Client: An arginine sits on a target loop, with a second arginine just before it and hydrophobic helices nearby. The target is a tRNA-guanine(15) transglycosylase-like domain-containing protein from Pseudomonadota.

Target sequence: MDMFDCVMPTRNARNGHLFTSEGTVKIRNAKHRFDTRPLDEECDCHTCKSFSRGYLHHLDRCNEMLGSMLNTIHNLRYYQRVMADLRAAIEAGTLTTFVEGFYARRGLPVPPLSQP

Starting antibody Fv: VH: QVQLVESGGGVVQPGRSLRLSCAASGFTFSDYEMHWVRQAPGKGLEWVAVMDDDGSLIDYVDSVKGRFTISRDNSKNTLYLQMNRLRAEDTAVYYCAREPGFQGTLLDLLQGSGIDVWGQGTTVTVSS VL: DIQMTQSPSSLSASVGDRVTITCRASQGILNELGWYQQKPGKAPKRLIYAASYLESGVPSRFSGSGSGTEFTLTISSVQPEDFVTYYCLQDLSSPLTFGGGTKVEIK

Here is the predicted structure of the unmutated complex.
């Protein structure tokens, strides 16, 4: 996959806005400075397997190119995962359940849905 | 109804300052990235500046860097553009515009972003 | 910076004609292109987002196509209210950049 084919993940990654299963993380926020957790516990990308939020925060604060690259790797993987899960839910006829769970986990209001 | 209303335009001499305001209504202002776009008389559109919901992203077109400052007050649903050291080339209609911020919804992931609503514009004329 | 080259700068058409406007990006912008209509003395209005998706309330005679570097706005049968100016905008990265505009004039 061409890393430049996915707009929202790459634009947000360059700005330090990272998508996670639990919601959006703005890695520039000082609360991450000493956070040893991965960006997303559920993500299997190189960034989440190898680096902490604190490390990513440090890279962003130092304006290191590596930070932008790691953010992009994560956001692209996240997008791929969500699209695959969405497609699977459509194929399985479970879209309503998927949507409800997606929004609830991220702390977002569940949108009004048509009856199944 | 979604509405953006600009104000603060006028006629000023080169080197002077002006502050534009944009009052937003009909939507949750803090969910949106905000832009200024200008249009010189008889010319095309030129993007000027952007600010996200909390100021972690601010950027400007090169010709205004160091002279213009974008800011917002989410409690007042208002976007601002402070324009210092104005030049004749800054003469234009200035539009306030919104772009949906990324909230992490499925819609955000499926739809591209982009400027979706514009204000009516306010005219800035810089002349001797 | 990403440069947008919009062509033609103007064109003449009769009511009912098919009108095609093209934008070319200096580098790939995926599908991050919008098309905007501007009537004289008015603010622009979005017609198309993400290269090909029609904005709500926009007549179906408008369509967008393309990806990467080449994009097209088509008006399948131009109507009297369509003789105005059109702009493309890339919104992949700042600075956001507009095409130079296309004025559609009545023949």
């Amino acid at each position: 996959m061409d890393m430049f084919d996915c707009v929202m993940p790459t634009r947000n990654a360059r700005n330090g806005h990272l998508f996670t299963s639990e919601g959006t993380v703005k890695i520039r926020n000082a609360k991450h400075r000493f956070d040893t957790r991965p960006l997303d516990e559920e993500c299997d990308c190189h960034t989440c397997k190898s680096f902490s939020r604190g490390y990513l925060h440090h890279l962003d604060r130092c304006n290191e190119m590596l930070g932008s690259m790691l953010n992009t790797i994560h956001n692209l993987r996240y997008y791929q995962r969500v699209m695959a899960d969405l497609r699977a839910a459509i194929e399985a006829g479970t879209l309503t359940t998927f949507v409800e769970g997606f929004y609830a986990r991220r702390g977002l209001p569940v949108p009004p849905l048509s009856q199944p | 109804q979604v509405q953006l209303v600009e104000s603060g335009g006028g006629v000023v001499q080169p080197g002077r300052s002006l502050r534009l305001s944009c009052a937003a209504s009909g939507f949750t202002f803090s969910d949106y990235e905000m832009h200024w776009v200008r249009q010189a008389p008889g010319k095309g559109l030129e993007w000027v500046a952007v600010m996200d919901d909390d100021g972690s992203l601010i950027d400007y077109v090169d010709s205004v860097k160091g002279r213009f400052t974008i800011s917002r007050d989410n409690s007042k649903n208002t976007l601002y553009l402070q324009m210092n050291r104005l030049r004749a080339e800054d003469t234009a209609v200035y539009y306030c515009a919104r772009e949906p911020g990324f909230q992490g919804t499925l819609l955000d992931l499926l739809q591209g972003s982009g400027i979706d609503v514009w204000g009516q514009g306010t005219t800035v004329t810089v002349s001797s | 910076d990403i440069q947008m080259t919009q062509s033609p700068s103007s064109l003449s058409a009769s009511v009912g004609d098919r009108v095609t406007i093209t934008c070319r990006a200096s580098q790939g912008i995926l599908n991050e292109l919008g098309w905007y209509q501007q009537k004289p003395g008015k603010a622009p209005k979005r017609l198309i987002y993400a290269a090909s998706y029609l904005e709500s309330g926009v007549p179906s005679r408008f369509s967008g196509s393309g990806s990467g570097t080449e994009f097209t706005l088509t008006i399948s049968s131009v109507q009297p209210e369509d003789f105005v100016t059109y702009y493309c905008l890339q919104d992949l990265s700042s600075p956001l950049t507009f095409g130079g505009g296309t004025k559609v004039e009545i023949k």

Consultant: Every structure and outcome here reflects a computed picture of the interface, not an experiment. Numbering is sequential along each chain. Binder residues carry VH or VL, and all others are the target's. The starting design, our first baseline, has no reliably placed interface.

Client: Step 1 takes VH aspartate 54 to serine, VH leucine 109 to lysine and VL leucine 30 to tyrosine. Is that an improvement?

Consultant: No, predicted binding goes backward. Neither design docks convincingly, so contacts cannot explain why.

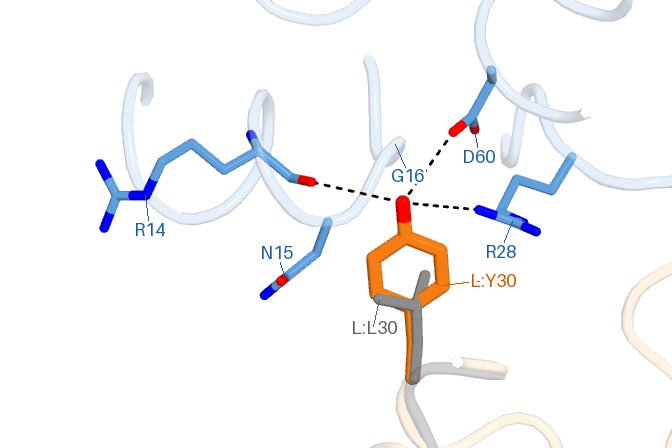
VL leucine 30 to tyrosine, old binder overlaid on the new pose, with the old side chain gray, the new orange, and target Arg14, Asn15 and Arg28 blue. Dashes in these pictures mark polar contacts in a single prediction; the discussion ignores those that don't recur across predictions.

Client: Step 2 takes VH threonine 105 to phenylalanine and VL leucine 30 to histidine. Does that weaken binding?

Consultant: Yes, it is predicted to. The placement remains uncertain, and so does the cause.

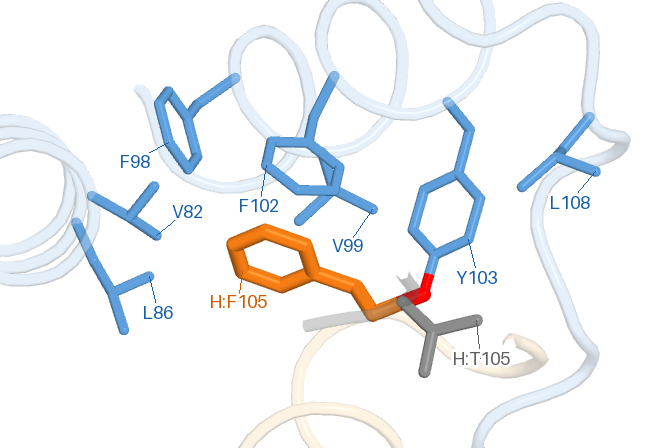
VH threonine 105 to phenylalanine, with target Phe98, Phe102 and Tyr103.

Client: Step 3 takes VH leucine 106 to isoleucine and VL leucine 92 to phenylalanine. Can this out-bind the baseline?

Consultant: Yes, in the prediction it can, and a definite pose appears. VH Ile106 nestles against Leu86, Phe98, Phe102 and Tyr103, its backbone hydrogen-bonding to Tyr103. VL Phe92 lies against Arg14 and bonds to it through its own backbone. Isoleucine's branching may suit that hydrophobic patch, though neither substitution is tested alone. Both enter the baseline.

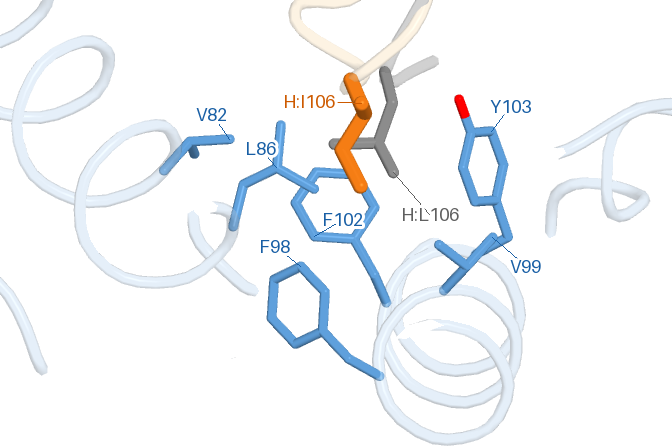
VH leucine 106 to isoleucine, with target Leu86, Phe98, Phe102 and Tyr103.

Client: Step 4 takes VH aspartate 53, salt-bridged to Lys26, to leucine, and VH leucine 110, resting on Phe4, to asparagine. Would this be preferred?

Consultant: No, the baseline is predicted to bind far better. The variant has no dependable pose, plausibly because it gives up both a charge pair and a hydrophobic contact.

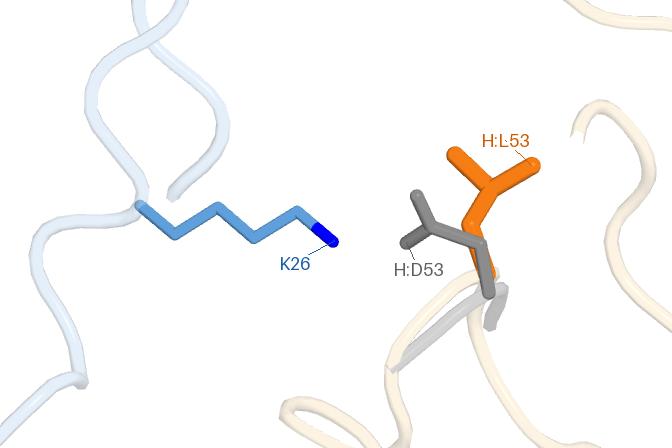
VH aspartate 53 to leucine, overlaid on the earlier pose, with target Lys26.

Client: Step 5 takes VH threonine 105 to proline, VH glycine 114 to serine and VL leucine 30 to phenylalanine. The threonine touches and hydrogen-bonds to Tyr103, the glycine has no lasting contact, and the leucine grazes Thr10. Is this an improvement?

Consultant: No, it is a large predicted setback, and the pose becomes uncertain. Proline removes a hydroxyl and restricts the backbone, which might disturb CDR-H3, but the other substitutions could contribute.

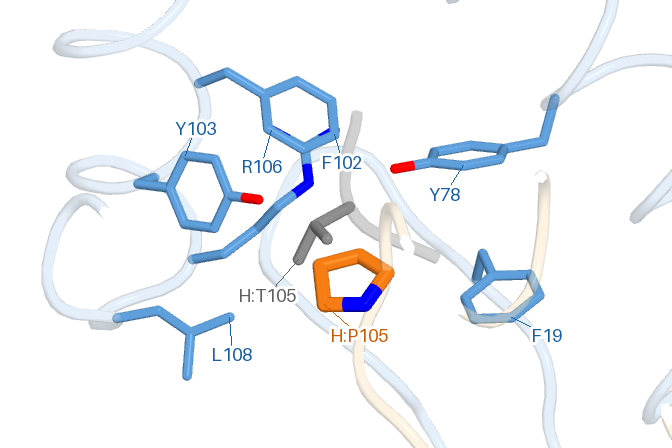
VH threonine 105 to proline, with target Tyr78, Phe102 and Tyr103.

Client: Step 6 takes VH leucine 57 to glutamate, VL leucine 30 to phenylalanine and VL glutamate 32 to leucine. The first touches Asn15, the second grazes Thr10, and the third contacts Val7 and hydrogen-bonds to Thr10. Does binding weaken?

Consultant: No, predicted binding strengthens greatly, and all three join the baseline. The pose shifts. VH Glu57 contacts Asn15 and His17 and salt-bridges to Arg28. VL Phe30 covers Thr72, Ile73 and Leu76, while VL Leu32 lies along Thr10, Arg11 and Asn12.

Elsewhere, Arg14 gains a salt bridge with VH Glu33 and a hydrogen bond with VH His35, while the bridges from VH Asp53 to Lys26 and VH Glu99 to Arg11 go. Charge matching and hydrophobic burial probably work together. VL Phe30 also appears in the losing step 5, so it does not guarantee a gain.

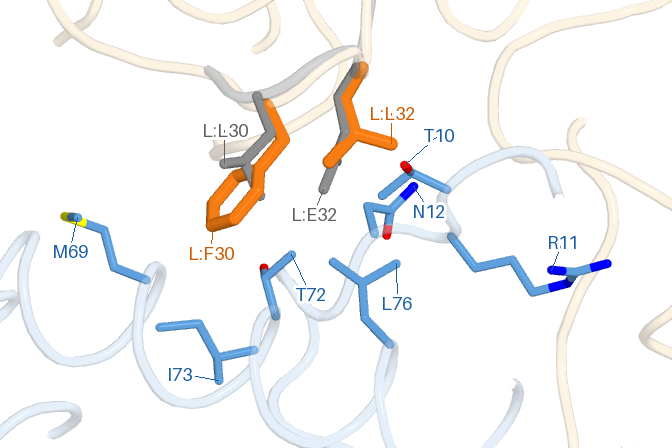
VL glutamate 32 to leucine and VL leucine 30 to phenylalanine, old binder overlaid on the new pose, with target Thr10, Arg11, Ile73 and Leu76.

Client: Step 7 takes VL phenylalanine 30 to asparagine, VL phenylalanine 92 to leucine and VL serine 94 to phenylalanine. The first covers the Ile73 patch, the second now meets Met65, Ser68 and Met69, and the serine brushes Arg14. Can this out-bind the baseline?

Consultant: No, it is predicted to fall far short. In a shifted pose, VL Asn30 meets Val7, VL Leu92 meets Arg14, and VL Phe94 skims Arg11 and Asn15. Losing both rings likely releases the helical surface they covered.

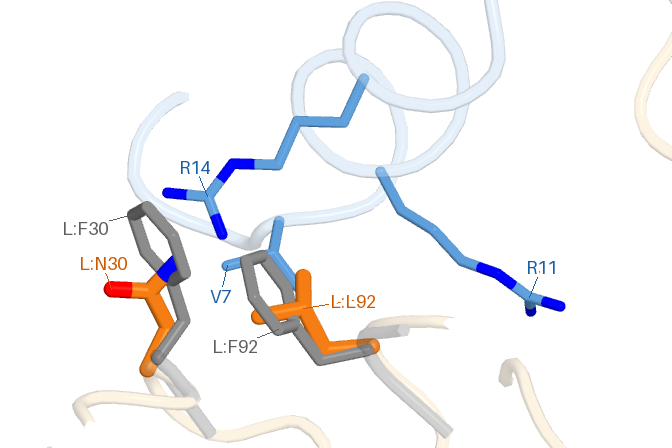
VL phenylalanine 92 to leucine and VL phenylalanine 30 to asparagine, old binder overlaid on the new pose, with target Val7, Arg11 and Arg14.

Client: Step 8 takes VH glutamine 103 to serine, VH glycine 104 to glutamine and VL phenylalanine 92 to glutamine. The first brushes Phe19 and Thr24, the glycine's backbone bonds to Tyr78, and the ring covers Met65, Ser68 and Met69. Would you prefer this variant?

Consultant: No, the baseline's modelled binding is far better. VH Ser103 grazes Phe19, VH Gln104 contacts Thr24 and Leu108, and VL Gln92 hydrogen-bonds to Thr72 and the Ser68 backbone. VH Ile106 loses Leu86 and Phe98. The new polar bonds apparently cannot repay the lost hydrophobic contact.

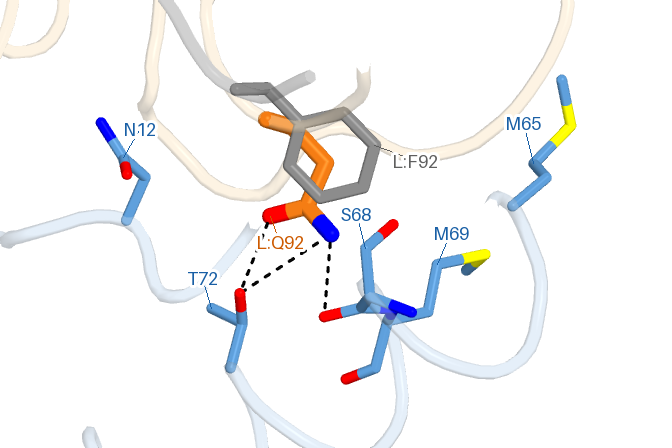
VL phenylalanine 92 to glutamine, with target Met65, Ser68, Met69 and Thr72.

Client: Step 9 takes VH serine 113 to asparagine and VL leucine 96 to phenylalanine. The serine touches Arg11 and hydrogen-bonds to Asn12; the leucine rests on Arg14. Is this an improvement?

Consultant: No, it is computed to be much worse. The binder shifts, with VH Asn113 bonding to the Met8 backbone and VL Phe96 just reaching Arg11. Arg14 loses VH Glu33 and VH His35, suggesting that the larger side chains fit this loop poorly.

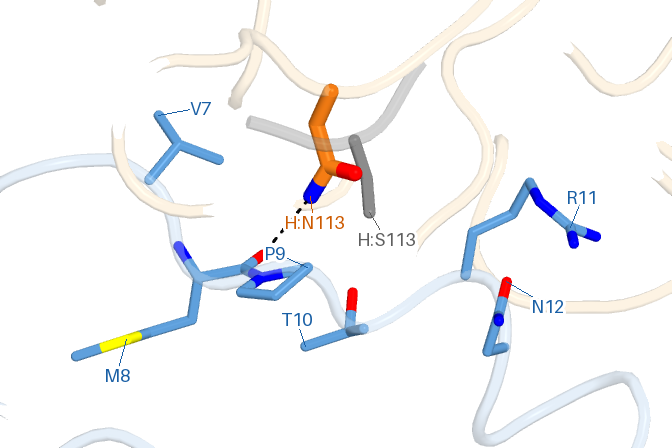
VH serine 113 to asparagine, with target Met8, Arg11 and Asn12.

Client: Step 10 takes VL serine 94, which brushes Arg14, to glutamate, and VL leucine 96, which rests on it, to glutamine. Does that weaken binding?

Consultant: Yes, predicted binding drops sharply. VL Glu94 salt-bridges to Arg11 and Arg14, but VL Gln96 finds no lasting partner, and the shifted pose again separates Arg14 from VH Glu33 and VH His35. Extra charge seems a poor trade for the existing arrangement.

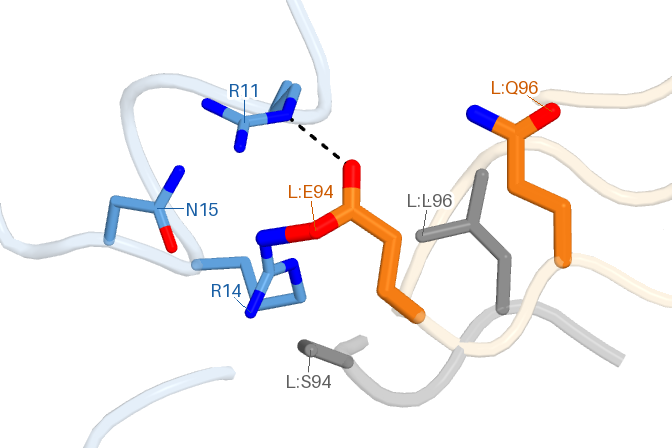
VL serine 94 to glutamate and VL leucine 96 to glutamine, with target Arg11, Arg14 and Asn15.

Client: Step 11 takes VH glutamine 103 to isoleucine, VH threonine 105 to valine and VL tyrosine 49 to glycine. The glutamine skims Phe19 and Thr24, the threonine contacts Tyr103, and the framework tyrosine lies against Pro9. Can this beat the baseline?

Consultant: No, it is expected to fall far short, with no settled pose. Removing the ring against Pro9 may matter, though its share cannot be separated out.

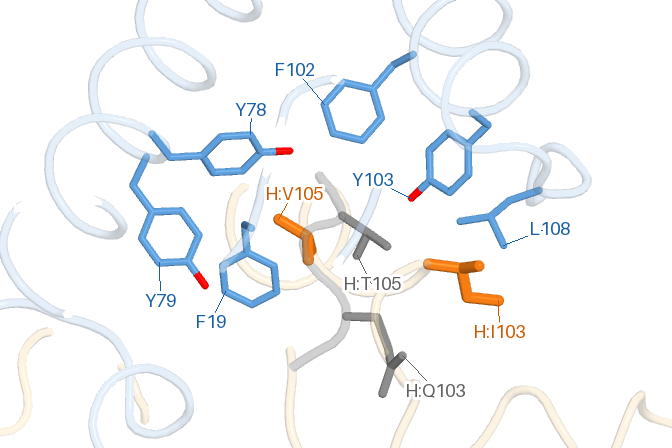
VH threonine 105 to valine and VH glutamine 103 to isoleucine, with target Phe19, Tyr78 and Tyr103.

Client: Step 12 takes VH glutamine 103 to histidine, VH glycine 104 to aspartate and VL leucine 32 to glycine. Respectively, they skim Phe19 and Thr24, bond to Tyr78, and line Thr10 through Asn12. Would this be preferred?

Consultant: No, the predictions strongly favor the baseline, and the variant cannot be placed reliably. VH position 104 may need glycine's flexibility, while glycine at VL position 32 leaves no side chain against the loop.

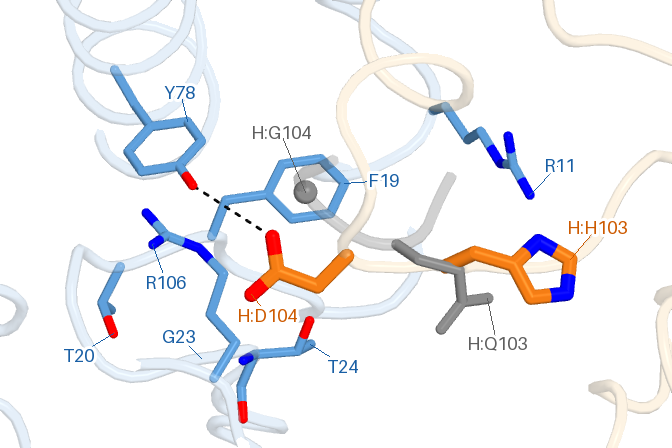
VH glycine 104 to aspartate and VH glutamine 103 to histidine, with target Phe19, Thr24 and Tyr78.

Client: Step 13 takes VH leucine 107, against Pro111 and Leu113, to glutamine, and VL serine 93, against Met65, to arginine. Is that an improvement?

Consultant: No, modelled binding is worse. VL Arg93 adds hydrogen bonds to Asn63, Glu64 and Ser68, but VH Gln107 only grazes Tyr103, and VH Ile106 loses Phe98. A looser hydrophobic grip by CDR-H3 probably outweighs the additions.

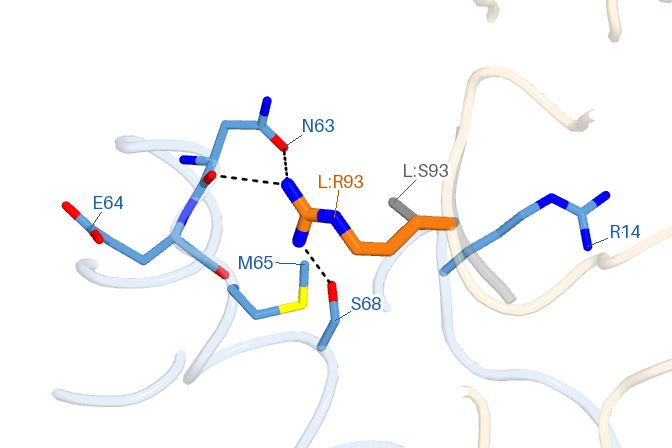
VL serine 93 to arginine, with target Asn63, Glu64, Met65 and Ser68.

Client: Step 14 takes VH threonine 105 to isoleucine, VL aspartate 91 to tyrosine and VL leucine 96 to arginine. The threonine touches Tyr103, the aspartate's backbone bonds to Arg14, and the leucine also meets Arg14. Does binding weaken?

Consultant: Yes, greatly in the prediction, and no clear pose remains. Removing an acid and adding a positive charge near Arg14 could repel it.

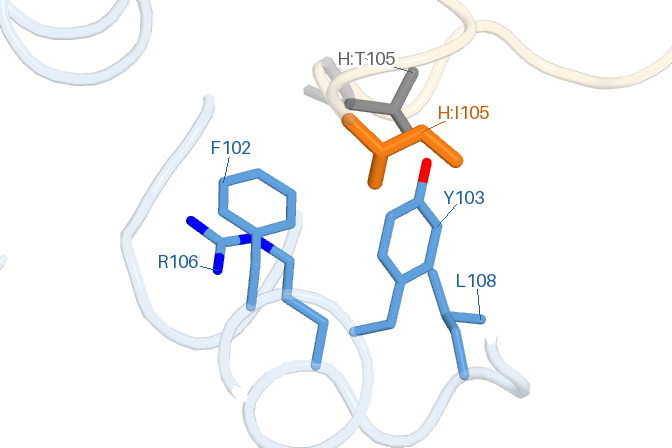
VH threonine 105 to isoleucine, with target Phe102, Tyr103 and Arg106.

Client: Step 15 takes VH histidine 35 to phenylalanine, VH aspartate 108 to threonine and VL leucine 32 to glutamine. The histidine bonds to Arg14, the aspartate to Tyr79 and, through its backbone, Arg11; the leucine lines Thr10 through Asn12. Can this out-bind the baseline?

Consultant: No, computed binding falls far short, and the docking is uncertain. Phenylalanine cannot supply histidine's hydrogen bond, but any of the three could unsettle contacts with the arginine loop.

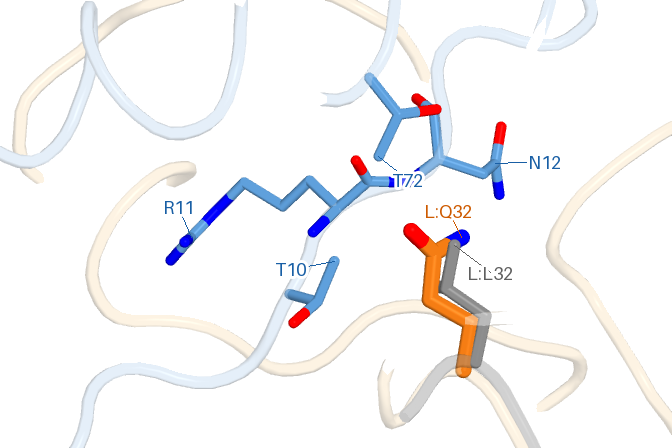
VL leucine 32 to glutamine, overlaid on the earlier pose, with target Thr10, Arg11 and Asn12.

Client: Step 16 takes VH aspartate 52 to tyrosine, VH glutamate 99 to glycine and VH phenylalanine 102 to isoleucine. The aspartate brushes Asn15 and His17, the glutamate bonds to Asn12 and salt-bridges to Arg14, and the ring meets Arg11 and Phe19. Would this be preferred?

Consultant: No, the baseline is expected to bind far better. In a shifted pose, VH Tyr52 contacts Asn15, VH Gly99 holds nothing steadily, and VH Ile102 merely skims Phe19 and Thr24. The lost salt bridge and aromatic contact are both plausible causes.

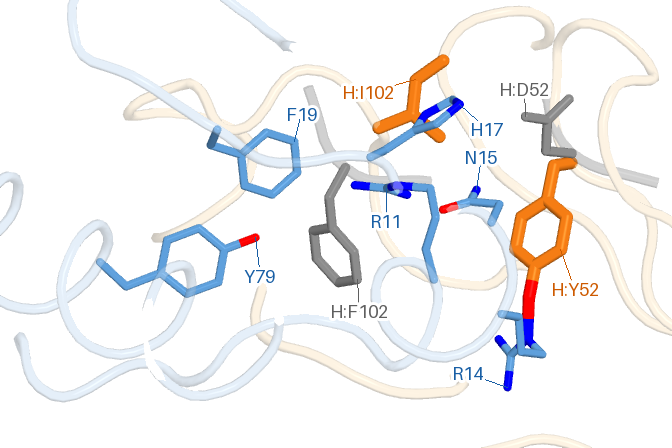
VH phenylalanine 102 to isoleucine and VH aspartate 52 to tyrosine, with target Arg11, Asn15, His17 and Phe19.

Client: Which design is best overall?

Consultant: The step 6 design, predicted to bind far better than the start. It carries VH Ile106 and VL Phe92 from step 3, plus VH Glu57, VL Phe30 and VL Leu32.

Its sequence: VH: QVQLVESGGGVVQPGRSLRLSCAASGFTFSDYEMHWVRQAPGKGLEWVAVMDDDGSEIDYVDSVKGRFTISRDNSKNTLYLQMNRLRAEDTAVYYCAREPGFQGTILDLLQGSGIDVWGQGTTVTVSS VL: DIQMTQSPSSLSASVGDRVTITCRASQGIFNLLGWYQQKPGKAPKRLIYAASYLESGVPSRFSGSGSGTEFTLTISSVQPEDFVTYYCLQDFSSPLTFGGGTKVEIK

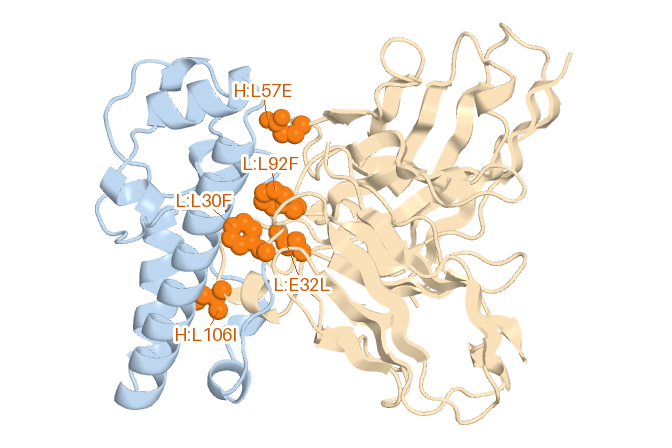
The whole final complex, target pale blue and binder pale orange, with side chains that differ from the start as orange spheres.

Client: What does this target want from a binder?

Consultant: The predictions favor well-placed acids facing its basic residues: VH Glu33 and VH Glu99 at Arg14, supported by VH His35 and VL Leu96, with VH Asp54 at Lys26 and VH Glu57 at Arg28. Along Arg11 and Asn12, they favor nonpolar VL Leu32 and small, hydrogen-bonding VH Ser113.

On the helices, they favor aliphatic side chains at VH positions 106, 107 and 109, and aromatic rings at VL positions 30 and 92.

Because substitutions come in groups, individual preferences remain inferences. Still, the predictions argue against making those hydrophobic contacts polar, replacing VH Gly104 or VH Thr105, or adding bulk or positive charge around Arg14, even when new polar bonds are on offer.